A phenylalanine on a helix, close to the edge of a β-strand, marks this site on a tail protein from an unclassified Aliceevansviridae phage. The binder is a 94-residue minibinder. All structures and effects described here come from computation, with no experiment behind them.

The target sequence, possibly a single domain of the protein: MSLVSDVKNILLSTGKIDKVFIDNLPPQKTIDENITFAILSRAGVSLREFGNDKVNIISHEADVLISAKSDIDFDLEELESELYSKIFDDNYLISSSTGFIVDDETKHYELRLKVTKE

The starting binder: SLDDPDDPNSLLYQVRRTVARARAVLDEFGVDPADADRFLDELEAAPRAGRPPFVSMLNQARGFVADGRAAERLAERINEIFYDGQKFLLRLRQ

Structure prediction before any mutation:
Amino acid sequence: MSLVSDVKNILLSTGKIDKVFIDNLPPQKTIDENITFAILSRAGVSLREFGNDKVNIISHEADVLISAKSDIDFDLEELESELYSKIFDDNYLISSSTGFIVDDETKHYELRLKVTKE
Amino acid sequence: SLDDPDDPNSLLYQVRRTVARARAVLDEFGVDPADADRFLDELEAAPRAGRPPFVSMLNQARGFVADGRAAERLAERINEIFYDGQKFLLRLRQ
Repeated sequence: MSLVSDVKNILLSTGKIDKVFIDNLPPQKTIDENITFAILSRAGVSLREFGNDKVNIISHEADVLISAKSDIDFDLEELESELYSKIFDDNYLISSSTGFIVDDETKHYELRLKVTKE
Repeated sequence: SLDDPDDPNSLLYQVRRTVARARAVLDEFGVDPADADRFLDELEAAPRAGRPPFVSMLNQARGFVADGRAAERLAERINEIFYDGQKFLLRLRQ
């Protein structure tokens, strides 16, 4: 399975994220809805030739933004911890994390992660 | 061996190295010694359980420094140390 597919499945498995956008900016309508969503972007893309004459696109990184609505009924630190544990359990690494920080415009708590494969 | 403090491939060695590196960074940023000690105790505990020690600890680290730019630089320095630790833990598992 690809890095992006695995991270999407991890995000959904928490039961705390209402929508996941892949390689896409959420429309203003989504921002206006008070929901918890994630944006997952492919990064570190390379072309790899396997020994069967196929050329494949391999993503070595994913940028993850999680925007948690302001009136959540779960613990943000518990969500962070669950995500990091599951990412590590899938043999991926976290090369950067901001922790949840309040965005002044949306009043959402935003978490930015970079997930990598080594 | 996991318990050989002189073997760079052991868990004990790498945990001590990670803690020592983090302490040097906290000292560089002038973090209060009591706060640093509590942070480093938590950092030492997580790798023994085979888990990366990241999430709430980056927020804690930002909170040690009042200046926002310095707080971000501290968090970046700590995050680099955490990433090296993750790579080591992954290699141990494989």

The phenylalanine is the target's F88. Its helical face also carries E77, E80, S81, Y84 and D89, while the strand runs from L93 to S97. The binder meets the helix with P52 and V55 from a loop, and with L89 and R93 from helix 4. Further back along helix 4, N79, Y83 and Q86 line the target strand, and R62 of helix 3 reaches its far end. Each mutant is built on and compared with the reference, the best design so far.

In complex with the target, the Y83L and R93N double mutant is predicted to lose a great deal of affinity. In the reference, the binder's Y83 lies across target L93, I94 and S95 and hydrogen-bonds to T116, while its R93 bonds to the target's F88 backbone and N91. Leucine has no hydroxyl and asparagine has much less reach. The mutant cannot be placed reliably on the target, and the two effects cannot be separated.

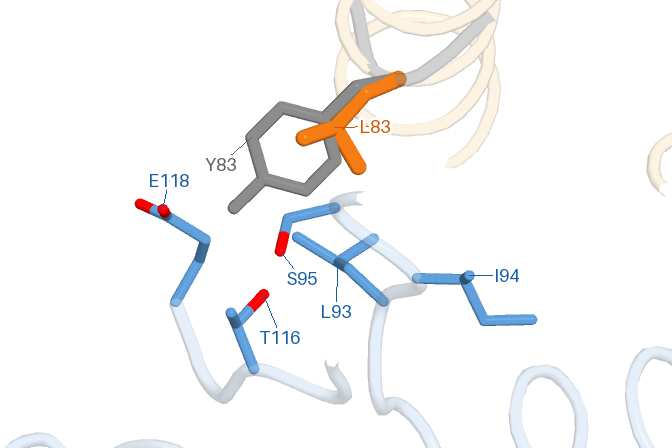
Y83L, overlaid on the earlier pose near target L93, I94, S95 and T116, with the old side chain gray, the new one orange and target residues blue. The close-ups each come from a single predicted structure, whose polar contacts are dashed; the discussion ignores those that don't recur across predictions.

The predicted effect of S56G on affinity is beneficial. This loop serine has no steady contact, and glycine only grazes target Y84. The changes lie nearby: binder P52 gains target Y84, V55 gains F88, and N59 bonds to the T98 backbone, although binder R62 loses S97 and T98. Removing the side chain may let the loop settle better against the target helix. This mutant becomes the reference.

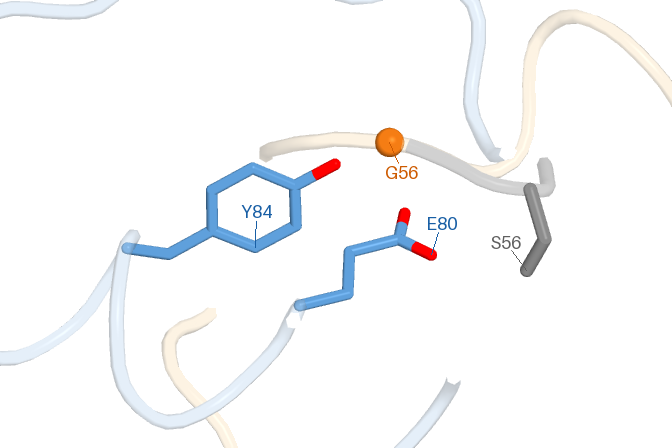
S56G beside target E80 and Y84, with the old binder overlaid on the new pose.

L90A yields a binder expected to grip the target less firmly than the reference. The helix 4 leucine rests against target N91 and L93, whereas alanine only just reaches L93. Binder N59 also loses its bond to target T98. The shorter side chain probably leaves this patch poorly covered.

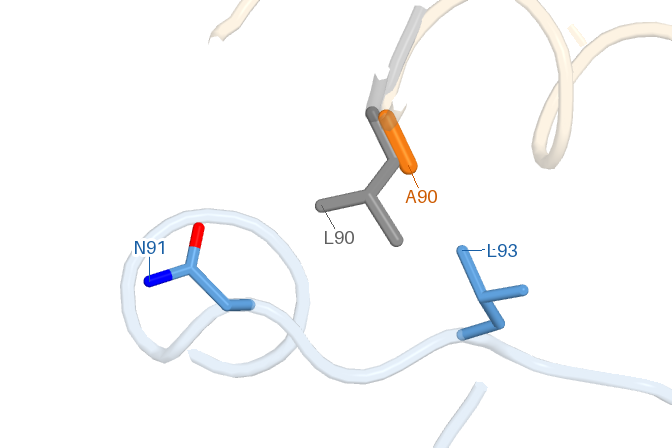
L90A with target N91 and L93.

For modelled binding, K87N is strongly detrimental. The helix 4 lysine lies against target E118, and with asparagine no dependable complex emerges. A long, positive side chain plausibly suits that acidic neighbor better than a short, neutral one, although the reference shows no salt bridge there.

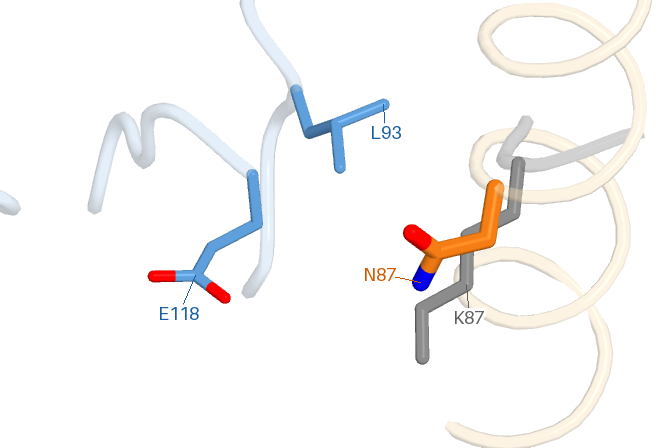
K87N with target L93 and E118.

Next come R51Y and R93E together, and the predicted call is sharply reduced binding. The binder's loop residue R51 only brushes target S81, while its R93 donates a hydrogen bond to the F88 backbone, which glutamate cannot do. The mutant's position is uncertain, and the tyrosine's share of the loss is unknown.

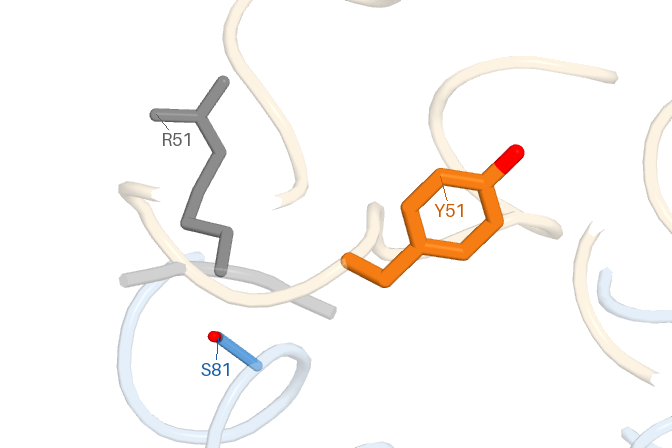
R51Y, overlaid on the earlier pose near target S81.

With N79D and Q86F, the binder is predicted to bind much more loosely. Both substitutions remove helix 4 amides that bond to the target strand's backbone, N79 at S95 and Q86 at I94. Neither aspartate nor phenylalanine has a side-chain hydrogen-bond donor. That may be why no reliable pose appears, though either substitution could be responsible.

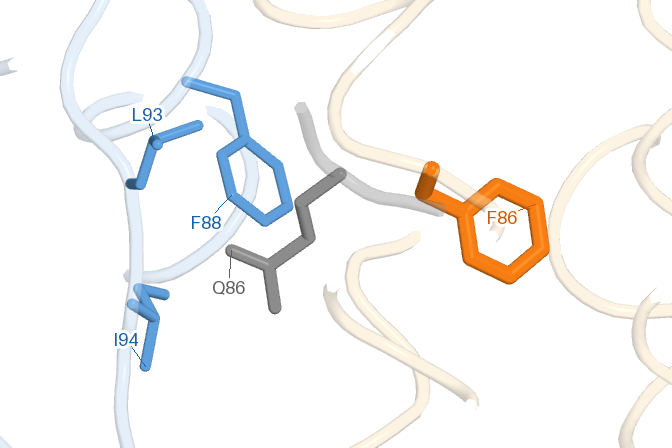
Q86F, overlaid on the earlier pose near target F88, L93 and I94.

On its own, R93E is computed to be a severely affinity-reducing change. It removes the donor to the target's F88 backbone and puts a negative charge near target D89, and the model finds no convincing complex. This substitution alone could account for the result it gives alongside R51Y.

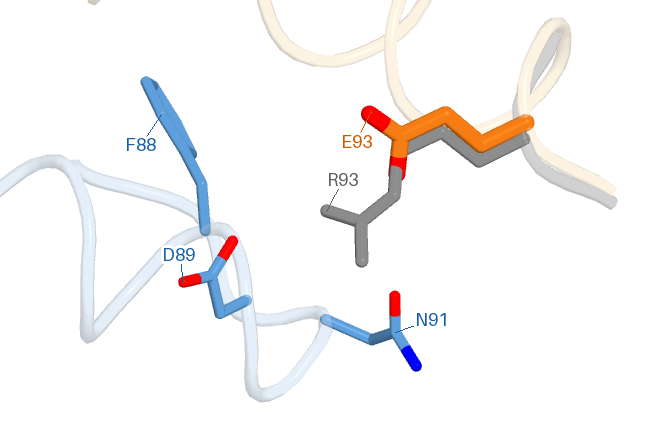
R93E with target F88, D89 and N91.

The expected effect of G56W on affinity is detrimental. Despite its size, tryptophan only skims target S81 and Y84. Binder L89 gains contact with target F88, but the contacts that P52, V55 and N59 gained with glycine all disappear. Glycine outperforms both serine and tryptophan, which suggests that the loop benefits from room or flexibility here.

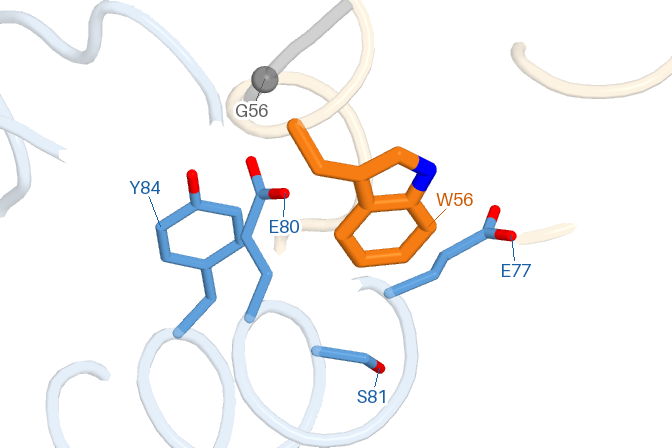
G56W with target E77, E80, S81 and Y84.

Q86M gives a binder with a far weaker predicted grip. The glutamine sits against target F88 and I94 and hydrogen-bonds to the I94 backbone. Methionine has similar length but no amide, and the complex is no longer well defined. The backbone bond is therefore likely to matter more than nonpolar contact alone.

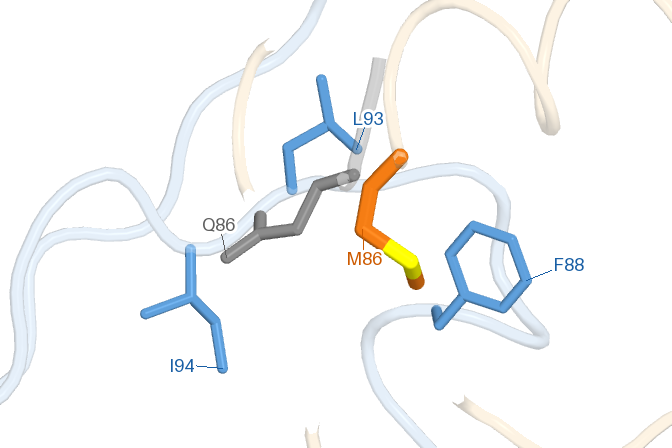
Q86M with target F88, L93 and I94.

For predicted binding, L90W with R93E is highly detrimental. A bulky ring replaces the leucine beside target N91 and L93, and the donor to target F88 is removed. No trustworthy pose results, but R93E does that by itself, so little can be concluded about tryptophan.

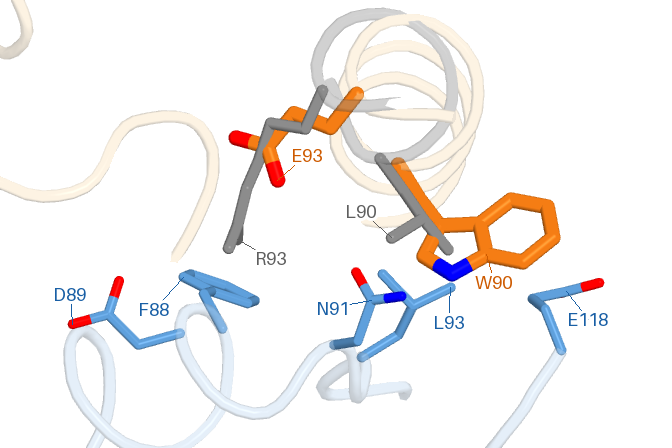
L90W and R93E with target F88, D89, N91, L93 and E118.

For R51Q, the predicted call is reduced binding. Arginine makes only a glancing contact with target S81, and glutamine forms a hydrogen bond to it, so the contacts do not explain the loss. One possibility is that the positive charge helps near the target's acidic helix.

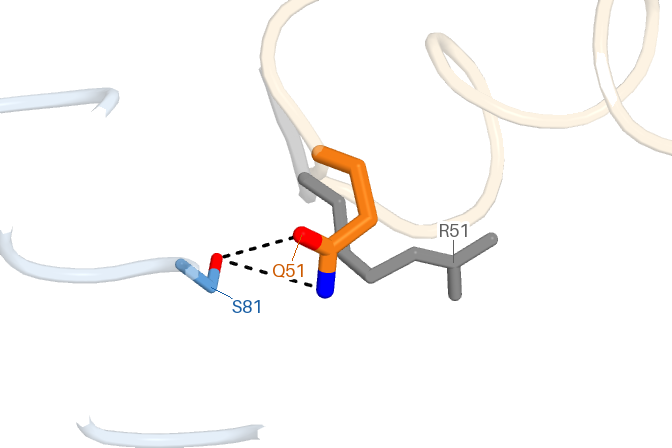
R51Q with target S81.

With Y83W, the binder is expected to hold the target far more loosely. Tryptophan remains aromatic, but it is wider and lacks the hydroxyl that reaches target T116, and the mutant has no reliable placement. Together with the leucine-bearing double mutant, this suggests that tyrosine's shape and hydroxyl suit the surface over target L93 to S95.

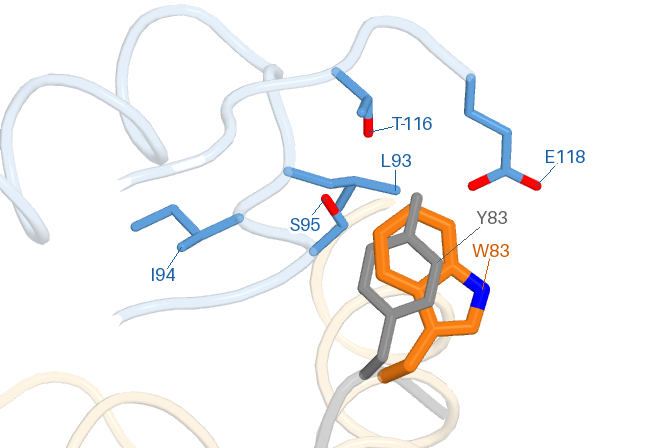
Y83W with target L93, I94, S95, T116 and E118.

The L58E and R93E double mutant is predicted to be roughly affinity-neutral. On helix 3, L58 hardly reaches target S97, whereas glutamate lies along S96, S97 and T98 and bonds to the S97 backbone. Binder E93 sits unfavorably close to target D89. Binder K87 gains target L93, while N59 and N79 lose their backbone bonds to T98 and S95. Since R93E alone is so costly on the same reference, L58E appears to compensate, but the pair is not carried forward.

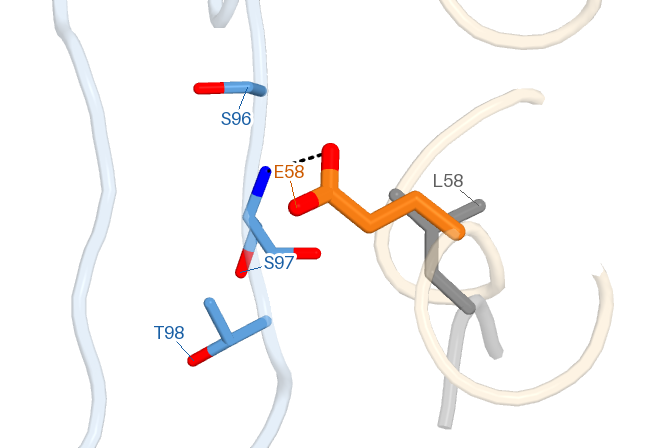
L58E with target S96, S97 and T98.

The computed effect of V55A on affinity is strongly beneficial. Valine contacts target Y84, F88 and I94, while alanine sits against a different patch, E77, E80 and S81. The binder's G56 backbone now bonds to target E80, L58 meets S97, and R62 recovers its bond to T98. Binder N59 gives up target T98 and I101, and N79 loses its bond to S95. The smaller side chain seems to let the loop reseat along the helix. This mutant becomes the reference.

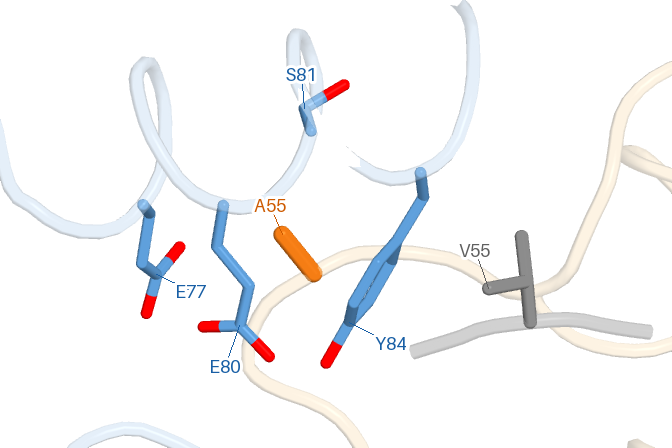
V55A with target E77, E80, S81 and Y84, the old binder overlaid on the new pose.

P52N with Q86M yields a binder modelled to grip much less firmly. The loop proline nestles against target Y84 and F88, and asparagine is more polar and more flexible. Methionine again removes the bond to the target's I94 backbone. The pose becomes unreliable, as it does for Q86M on the earlier reference, so the cost of P52N remains open.

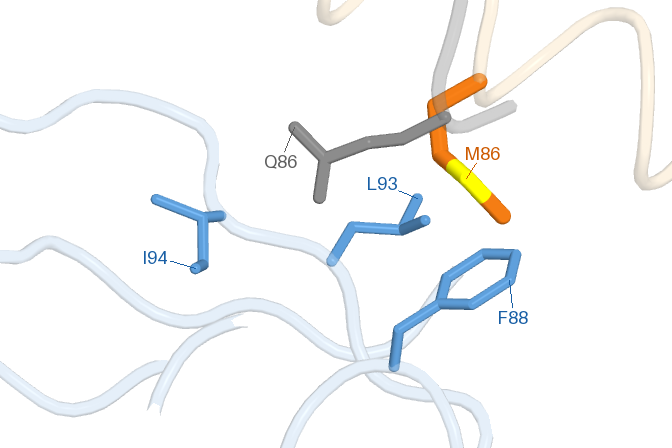
Q86M, overlaid on the earlier pose near target F88, L93 and I94.

For predicted binding, G85A is essentially neutral. Neither residue makes a steady target contact from this helix 4 position, so the added methyl group apparently has little to act on. The reference keeps glycine.

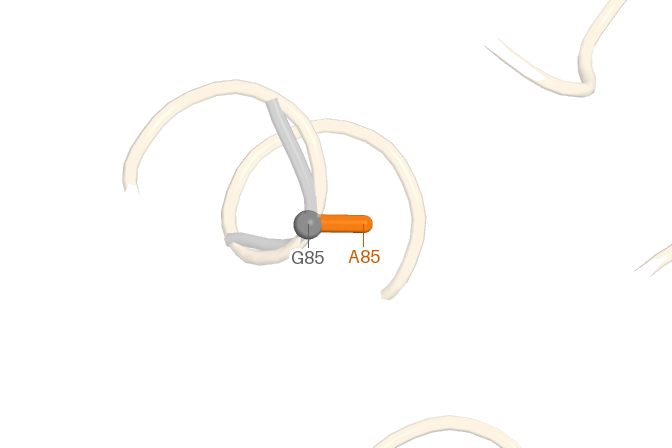
G85A, with no target residue close enough to be drawn.

For N59S with R93K, the predicted call is enhanced binding. Serine on helix 3 keeps asparagine's bond to the target's F100 backbone. In the current reference, binder R93 touches target F88, bonds to its backbone and to N91, and forms a salt bridge with D89. Lysine keeps the F88 and N91 interactions and trades the salt bridge for a bond to the D89 backbone. Binder R62 gains target I101, and Y83 regains its bond to T116. Neither substitution can take sole credit, and both are kept.

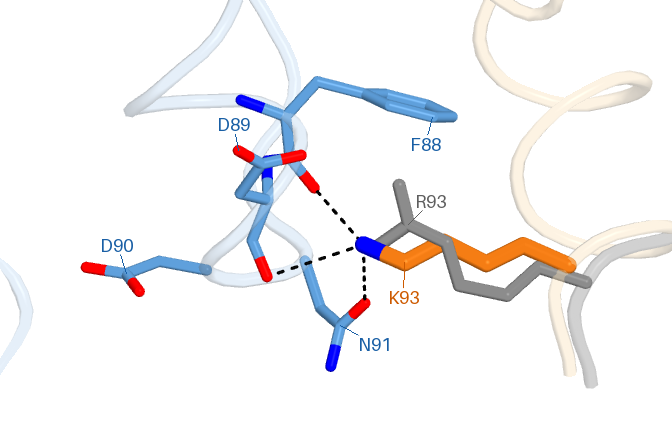
R93K with target F88, D89, D90 and N91.

The best design thus carries V55A, S56G, N59S and R93K. It has a confidently modelled interface and is predicted to bind far better than the starting binder.

Its sequence: SLDDPDDPNSLLYQVRRTVARARAVLDEFGVDPADADRFLDELEAAPRAGRPPFAGMLSQARGFVADGRAAERLAERINEIFYDGQKFLLRLKQ

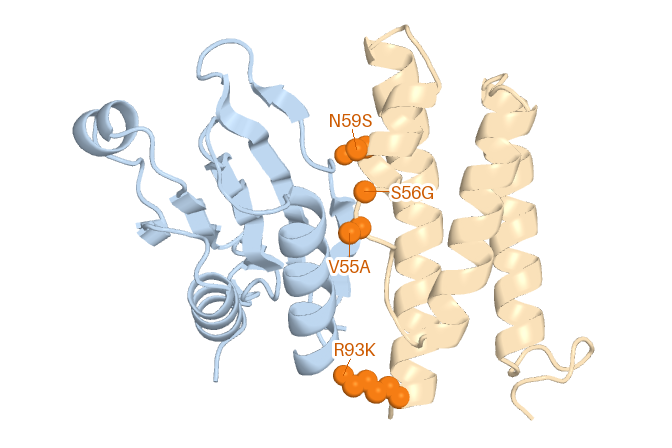
The whole final complex, with the target pale blue, the binder pale orange and the side chains that differ from the start as orange spheres.

The predictions favor a binder whose helix 4 combines hydrogen bonds to the target backbone with close side-chain contact. That means glutamine at 86 for target I94, tyrosine at 83 for L93 to S95 and T116, and a long, positive donor at 93, lysine or arginine, for the helix end around F88, D89 and N91. They also favor lysine at 87 beside target E118 and leucine at 90 over N91 and L93. In the loop, they prefer small residues, alanine at 55 and glycine at 56, against the target helix near E80, and arginine over glutamine at 51. Binder P52, S59, R62, N79 and L89 complete the modelled interface, though none is tested alone, and glutamate at 58 merits a separate test. The changes to avoid are an acid at 93, loss of the amide at 86, shorter side chains at 87 or 90, and tryptophan at 56 or 83.